Target, an antibiotic biosynthesis monooxygenase from Phyllobacteriaceae (possibly one domain of it): MTQQKQRDWDRAPCAFFWEYKVAPEKAAEFEAFYGASGRWAQLYSRSDAFIRTELFRDPDDPTRYRTGDYWKSRDSFLEFLRDYSDPYDELGAECNEISQERTSAGMLLVEV
Binder, a nanobody, as it starts: EVQLVESGGGLVQAGGSLRLSCVASGITGKLLAMAWYRQPPGNERDWVATIMGGFLDYADSVKGRFTVSRDNAKNTLYLQMNSLEPEDTATYYCWDEFDKIWGQGTLVTVSS

Here is the predicted structure of the unmutated complex.
Amino acid sequence: MTQQKQRDWDRAPCAFFWEYKVAPEKAAEFEAFYGASGRWAQLYSRSDAFIRTELFRDPDDPTRYRTGDYWKSRDSFLEFLRDYSDPYDELGAECNEISQERTSAGMLLVEV
Amino acid sequence: EVQLVESGGGLVQAGGSLRLSCVASGITGKLLAMAWYRQPPGNERDWVATIMGGFLDYADSVKGRFTVSRDNAKNTLYLQMNSLEPEDTATYYCWDEFDKIWGQGTLVTVSS
Repeated sequence: MTQQKQRDWDRAPCAFFWEYKVAPEKAAEFEAFYGASGRWAQLYSRSDAFIRTELFRDPDDPTRYRTGDYWKSRDSFLEFLRDYSDPYDELGAECNEISQERTSAGMLLVEV
Repeated sequence: EVQLVESGGGLVQAGGSLRLSCVASGITGKLLAMAWYRQPPGNERDWVATIMGGFLDYADSVKGRFTVSRDNAKNTLYLQMNSLEPEDTATYYCWDEFDKIWGQGTLVTVSS
């Protein structure tokens, strides 16, 4: 990415997408962290630039989930990470105990 | 004062692997917003990979071959480079998005 393209992208509303594989017996615990009202969304909501988290389930495969985390801008998510780095890392460490497979699925510009 | 020091560069044959390190001191945000760039001889500095919180993104040319990771206890960002090609020859730099600072670079030369 060039410096100019990065700056245009940095100010537009965006969403970060993730794909997960979660054992069925861990589904409730996973949703308590990653759901639309889960612990990640609660942490993000300390920033007035956080819009929402969406959680999607594959109706044909109970182990597959997707999430989207919506922000007013990439820059605002960076500022959140700067301001809340300790609780962000602490929550991340708690999530390592869930033993789920996670894959980044892209950052996209969105209409909010 | 923020400092980033890259290491691990060297001469490697095509198909080989290298692991680059970027040791940080005095940084803000615990390596939560970092990137790798590279500058091929006689060319502009090109984006390689980004870590932003738990989000990872890679340039198309390195996807599947390069992996970014971090070790907060050591304040170190890593770039694992596999299946190296002569086109990967460059000086590699780490970038701290919060403090807007570059490391000094480490040279990687991939011979055929």

Everything here, structures and outcomes alike, is computed by a model and not measured, so treat each effect as likely but unverified. Residues are numbered sequentially along each chain.

Where does the binder sit? On the target, helical residues R74, F77, L78, L81, R82, D86, Y88 and D89 lie beside strand residues F16, W18, S104, G106 and M107. That makes a greasy surface ringed with charge. In the starting binder, M52 and F55 of CDR2 cover the greasy part, F98 of CDR3 lies on L78, L81 and R82, and K30, R70 and E97 form salt bridges with D86, D89 and R74.

## T28V and F55E

Is the double mutation T28V and F55E an upgrade? No, it is predicted to be a large downgrade, and the starting binder remains the running best. Binder F55 packs on F16, W18, S104, G106 and M107; E55 keeps only a hydrogen bond to S104. V28 loses T28's contact with R82, and the backbone hydrogen bond from L56 to S104 goes too. A charged side chain probably suits this greasy pocket poorly.

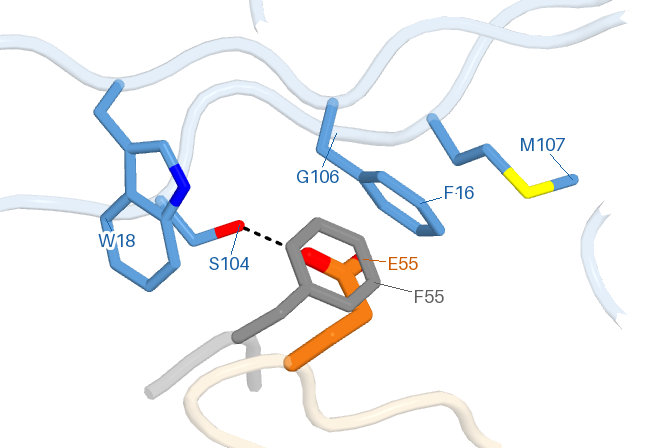
Binder mutation F55E beside target residues F16, W18, S104, G106 and M107, with the old side chain gray, the new one orange and the target blue. Throughout, dashed lines are the polar contacts of just the one model drawn; the text follows the consensus of the predictions, so the two can differ.

## L32G and F98W

Would L32G with F98W tighten or loosen the grip on the target? Neither, by the model's estimate, so the running best stays put. Binder L32 packs on S85 and Y88, while G32 has no side chain to offer and only grazes L81. W98 still covers L81 and R82 and adds a side-chain hydrogen bond to the backbone of L78. But the binder shifts, and N72 loses its hydrogen bond to D89. Gains and losses may simply cancel.

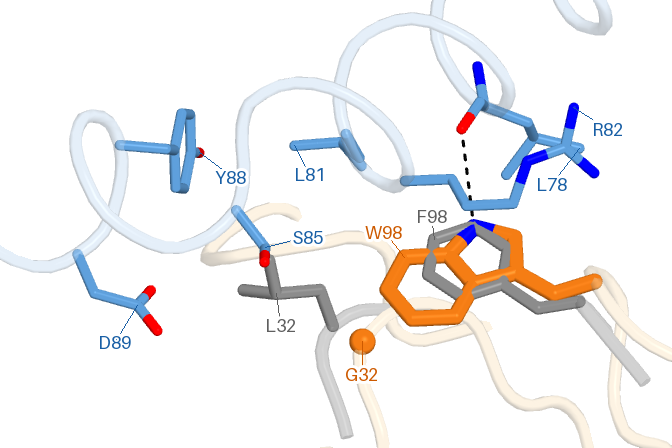
Binder mutations F98W and L32G near target residues L78, L81, R82, S85, Y88 and D89.

## M52L and F98H

Which direction does predicted binding move with M52L and F98H? Upward, and this mutant becomes the running best. L52 keeps M52's packing on F16, R74 and L78, though not on F77. H98 still packs on L78, L81 and R82, as F98 did, and its side chain adds a hydrogen bond to the backbone of L78. That extra polar contact may help, but the pair can't be split.

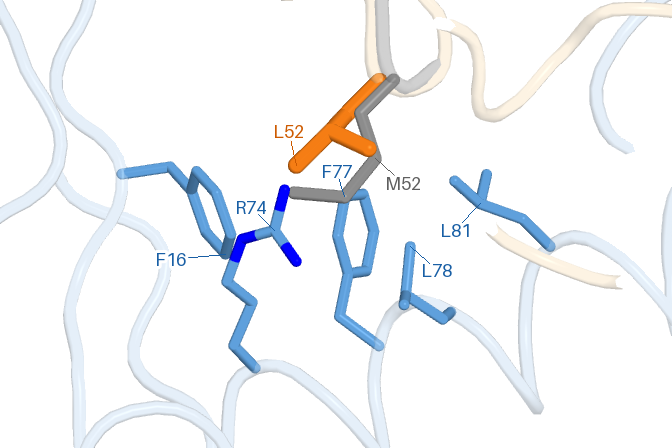
Binder mutation M52L near target residues F16, R74, F77, L78 and L81.

## L56N and H98I

What is the verdict on L56N with H98I? Detrimental, the model predicts, and the running best is kept. N56 holds the same backbone hydrogen bond to S104 that L56 made. I98 packs on L81 and R82 but loses H98's contacts with L78, including the hydrogen bond. Isoleucine has no polar group in its side chain to replace that bond, a plausible part of the loss.

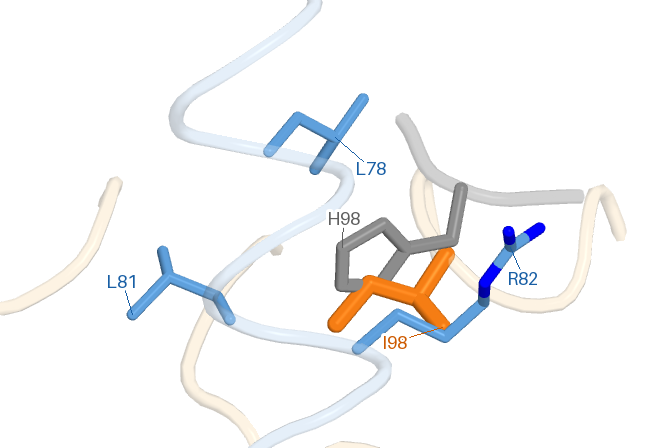
Binder mutation H98I near target residues L78, L81 and R82.

## T28Y and F55I

What do T28Y and F55I do to affinity for the target? They lower it, according to the prediction, so neither is carried forward. I55 still packs on F16 and W18 but no longer reaches S104, G106 and M107, as F55 does. Y28 gives up T28's hydrogen bond to R82, and L56 loses its bond to S104. Isoleucine is smaller than phenylalanine and probably fills less of the pocket.

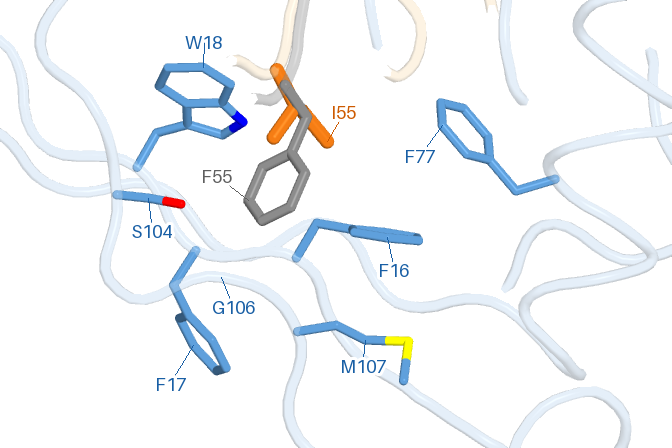
Binder mutation F55I near target residues F16, F17, W18, F77, S104, G106 and M107.

## L52Q and F55L

Does L52Q with F55L make this a weaker binder of the target? Yes, weaker, by prediction, and the running best stands. Q52 gains a hydrogen bond to R74 and touches F77 and L78, but loses L52's packing on F16. L55 keeps W18 and S104 and drops F16, G106 and M107. The new polar contact seems not to repay the lost greasy ones.

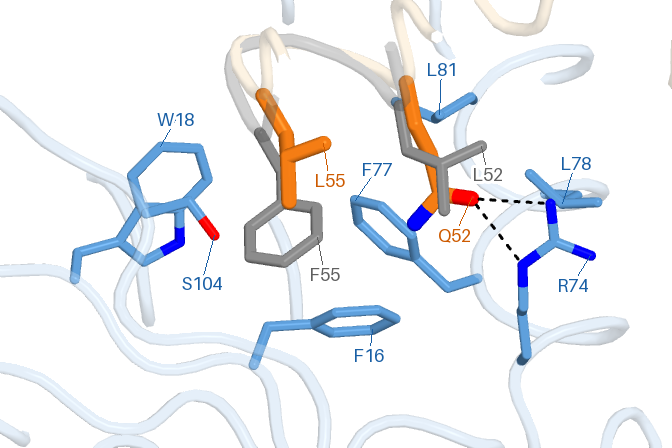
Binder mutations L52Q and F55L near target residues F16, W18, R74, F77, L78, L81 and S104.

## L32V and L56T

Is L32V with L56T an upgrade? Yes, a predicted one, and the mutant becomes the running best. V32 packs on L81, where L32 packed on S85 and Y88. T56 makes the same backbone hydrogen bond to S104 as L56 did. These contacts hardly explain the gain, and nothing tells us which mutation supplies it.

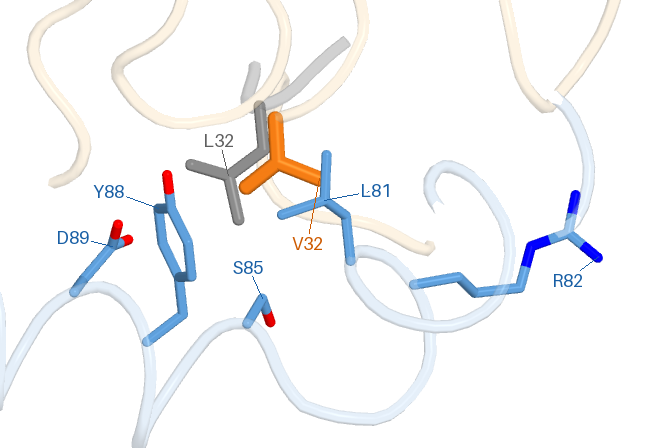
Binder mutation L32V near target residues L81, R82, S85, Y88 and D89.

## G54A and H98Y

Would G54A with H98Y tighten or loosen the grip? Neither, likely; the model puts the mutant level, and the running best isn't replaced. A54 keeps G54's backbone hydrogen bond to Y88. Y98 swaps H98's hydrogen bond to the backbone of L78 for one to R82, and adds packing on E79 while keeping L78 and R82. One polar contact seems to stand in for another.

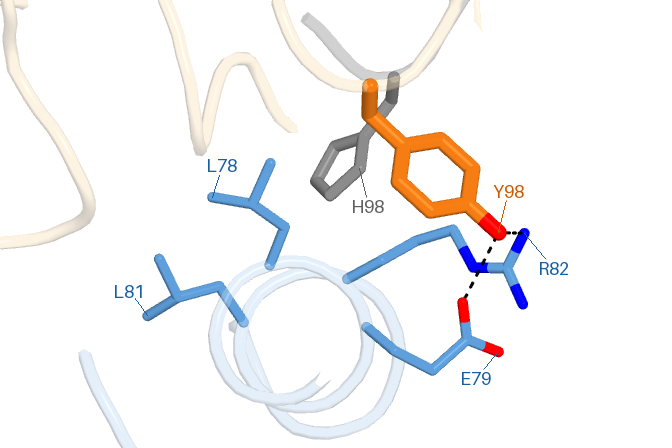
Binder mutation H98Y near target residues L78, E79, L81 and R82.

## L52M and H98Y

Which direction does binding move with L52M and H98Y? Sharply downward, in the model's view, so both are dropped. M52 trades L52's contact with F77 for one with R74 and keeps F16 and L78. Y98 packs only on R82, losing L78 altogether. R70 and N72 also let go of D89. H98Y came out level in its previous pairing, so suspicion leans toward L52M, though the two may act together.

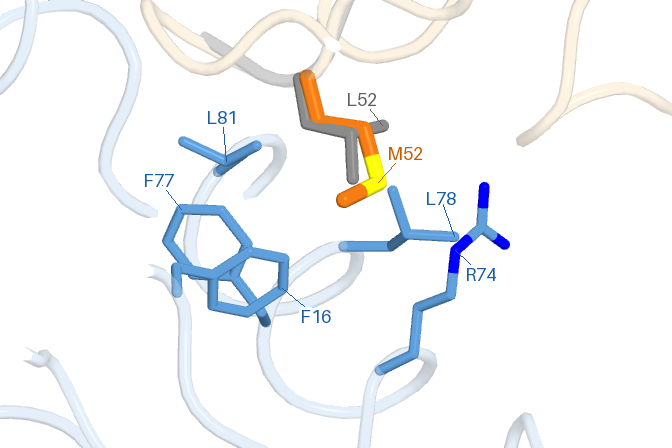
Binder mutation L52M near target residues F16, R74, F77, L78 and L81.

## F55Y and T56I

What is the verdict on F55Y with T56I? Detrimental, as predicted, and the running best holds. Y55 keeps F55's packing on F16, W18, S104 and G106, and exchanges packing on M107 for a hydrogen bond to its backbone. I56 keeps T56's backbone bond to S104. So little is lost on paper that the contacts don't explain the drop.

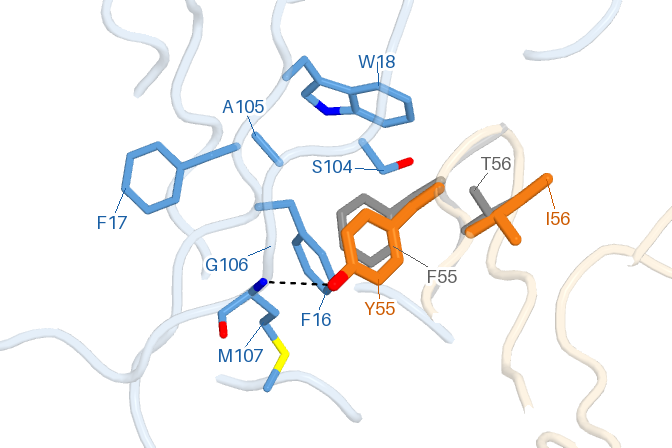
Binder mutations F55Y and T56I near target residues F16, F17, W18, S104, A105, G106 and M107.

## L52R and F55G

What do L52R and F55G do to affinity? They lower it greatly, the model expects, and the running best is unchanged. L52 packs on F16, F77 and L78, and F55 on the strand residues beside them. For this mutant the model settles on no reliable placement, so its new contacts can't be read. Swapping two greasy side chains for a charge and a bare glycine probably removes what held the centre.

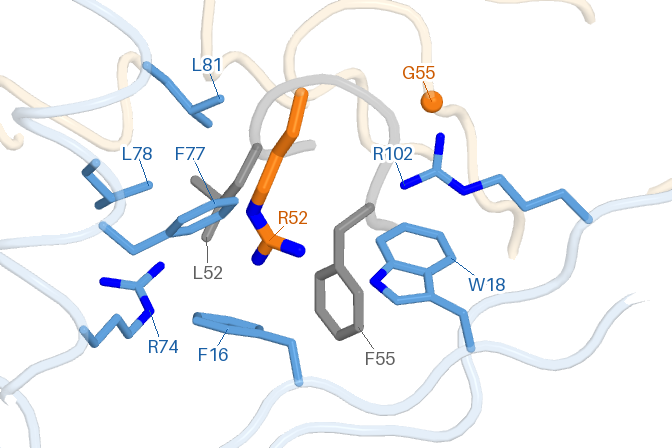
Binder mutations L52R and F55G near target residues F16, W18, R74, F77, L78, L81 and R102.

## G29S and D57E

Does G29S with D57E make this a weaker binder? No, a stronger one, by prediction, and it becomes the running best. Neither G29 nor S29 holds a steady contact with the target. D57 had none either, while E57 lightly brushes G106 and M107, perhaps because its side chain is longer. Nearby, T56 adds a side-chain hydrogen bond to S104. The credit remains shared.

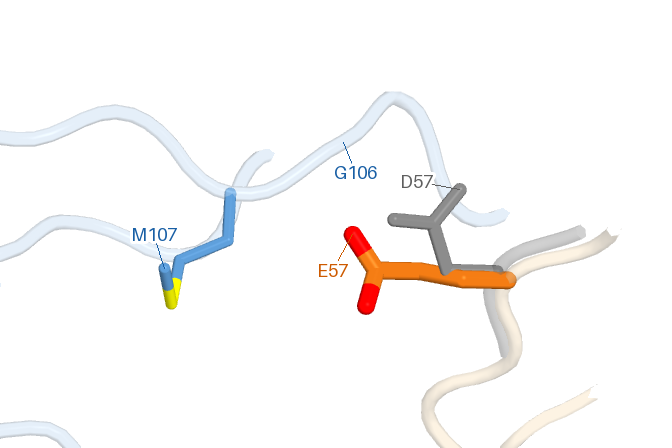
Binder mutation D57E near target residues G106 and M107.

## T50N and G53V

Is T50N with G53V an upgrade? No, a predicted downgrade, and a large one; the running best survives. N50 turns from a light touch on R74 to a hydrogen bond with R7, and V53 packs on W18 and F77 where G53 only grazed L81 and Y88. Yet the whole binder shifts, V32 loses L81 and S85, and L52 loses L78. Valine's added bulk may force that move.

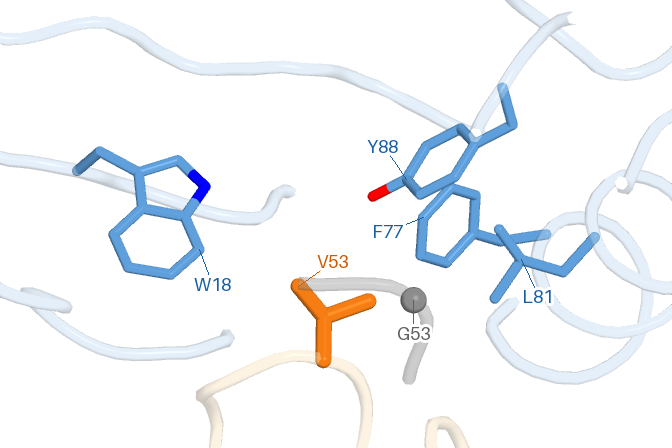
Binder mutation G53V near target residues W18, F77, L81 and Y88.

## G53M and F55Y

Would G53M with F55Y tighten or loosen the grip? Loosen it, and by a wide margin, in the model's estimate, so the running best stays. G53 has only light contact with L81 and Y88, and F55 sits in its usual pocket. The mutant's own placement is too uncertain to read contacts from. Methionine is far bulkier than glycine, and crowding is a reasonable suspicion.

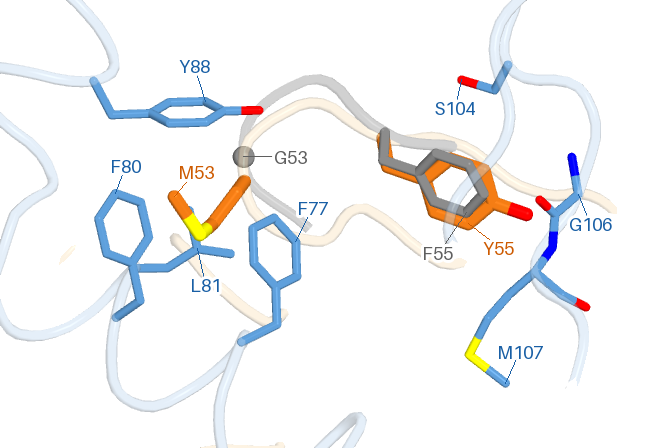
Binder mutations F55Y and G53M, laid onto the earlier design's pose, near target residues F77, F80, L81, Y88, S104, G106 and M107.

## H98Y and D99Y

Which direction does binding move with H98Y and D99Y? Downward, the model predicts, and neither is kept. Y98 again exchanges the bond to L78's backbone for one to R82, and adds E79. D99 had a salt bridge with R82; Y99 merely skims it. Tyrosine carries no negative charge to pair with arginine, which may account for some of the loss.

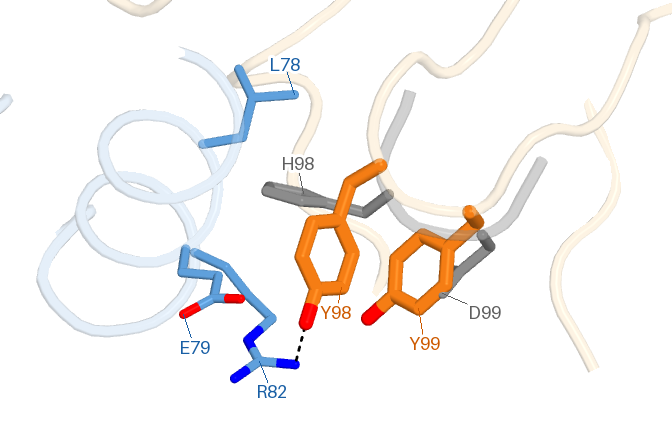
Binder mutations H98Y and D99Y near target residues L78, E79 and R82.

## T50N and E57I

What is the verdict on T50N with E57I? Detrimental, by prediction, so the running best remains. N50 touches R74 as lightly as T50 did, and I57 keeps a faint contact with M107 but not G106. Elsewhere, L52 loses F77 and F55 loses M107. Why those neighbours let go isn't clear from the contacts.

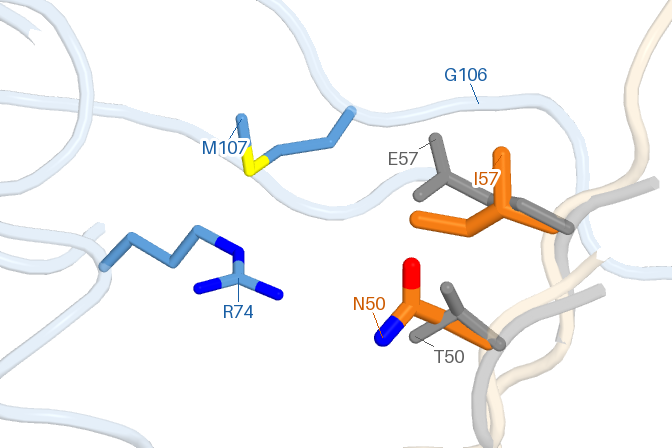
Binder mutations E57I and T50N near target residues R74, G106 and M107.

## What this target wants

The overall best is therefore the mutant that gained G29S and D57E, on top of M52L, F98H, L32V and L56T. It is predicted to bind far better than the start.

Final binder: EVQLVESGGGLVQAGGSLRLSCVASGITSKLVAMAWYRQPPGNERDWVATILGGFTEYADSVKGRFTVSRDNAKNTLYLQMNSLEPEDTATYYCWDEHDKIWGQGTLVTVSS

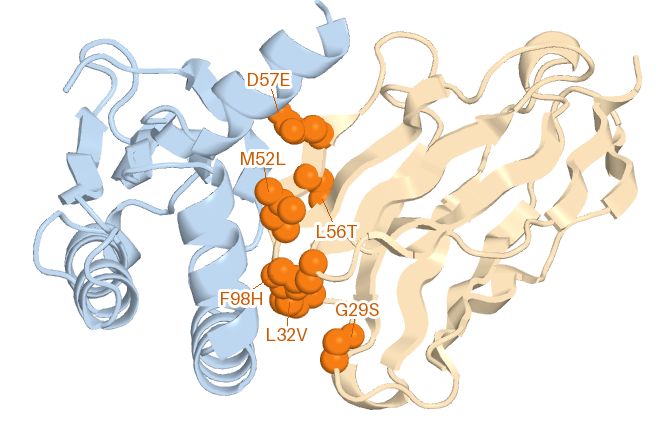
The whole final complex, with the target pale blue, the binder pale orange and the side chains that differ from the start shown as orange spheres.

What do the predictions favor? At the centre, a large aromatic side chain at binder position 55, against F16, W18 and M107: phenylalanine outlasts every replacement, though each was tried in company. Beside it, position 52 favors leucine over glutamine, arginine or a return to methionine, with the same caution. Position 98 does best with histidine, which packs and also bonds to L78's backbone; tyrosine and tryptophan can at best draw level, and isoleucine fares worse.

Around the edge, position 56 favors threonine over asparagine or isoleucine, and its backbone bond to S104 can't explain why, since all of them keep it. Position 32 accepts small greasy valine. The charged partners K30, R70, E97 and D99 match D86, D89, R74 and R82; only D99 was tested, in a pair that lost.

What should a designer avoid? Charge at 55 or 52, where the surface is greasy, and bulk at 53, where both larger side chains came with large predicted losses.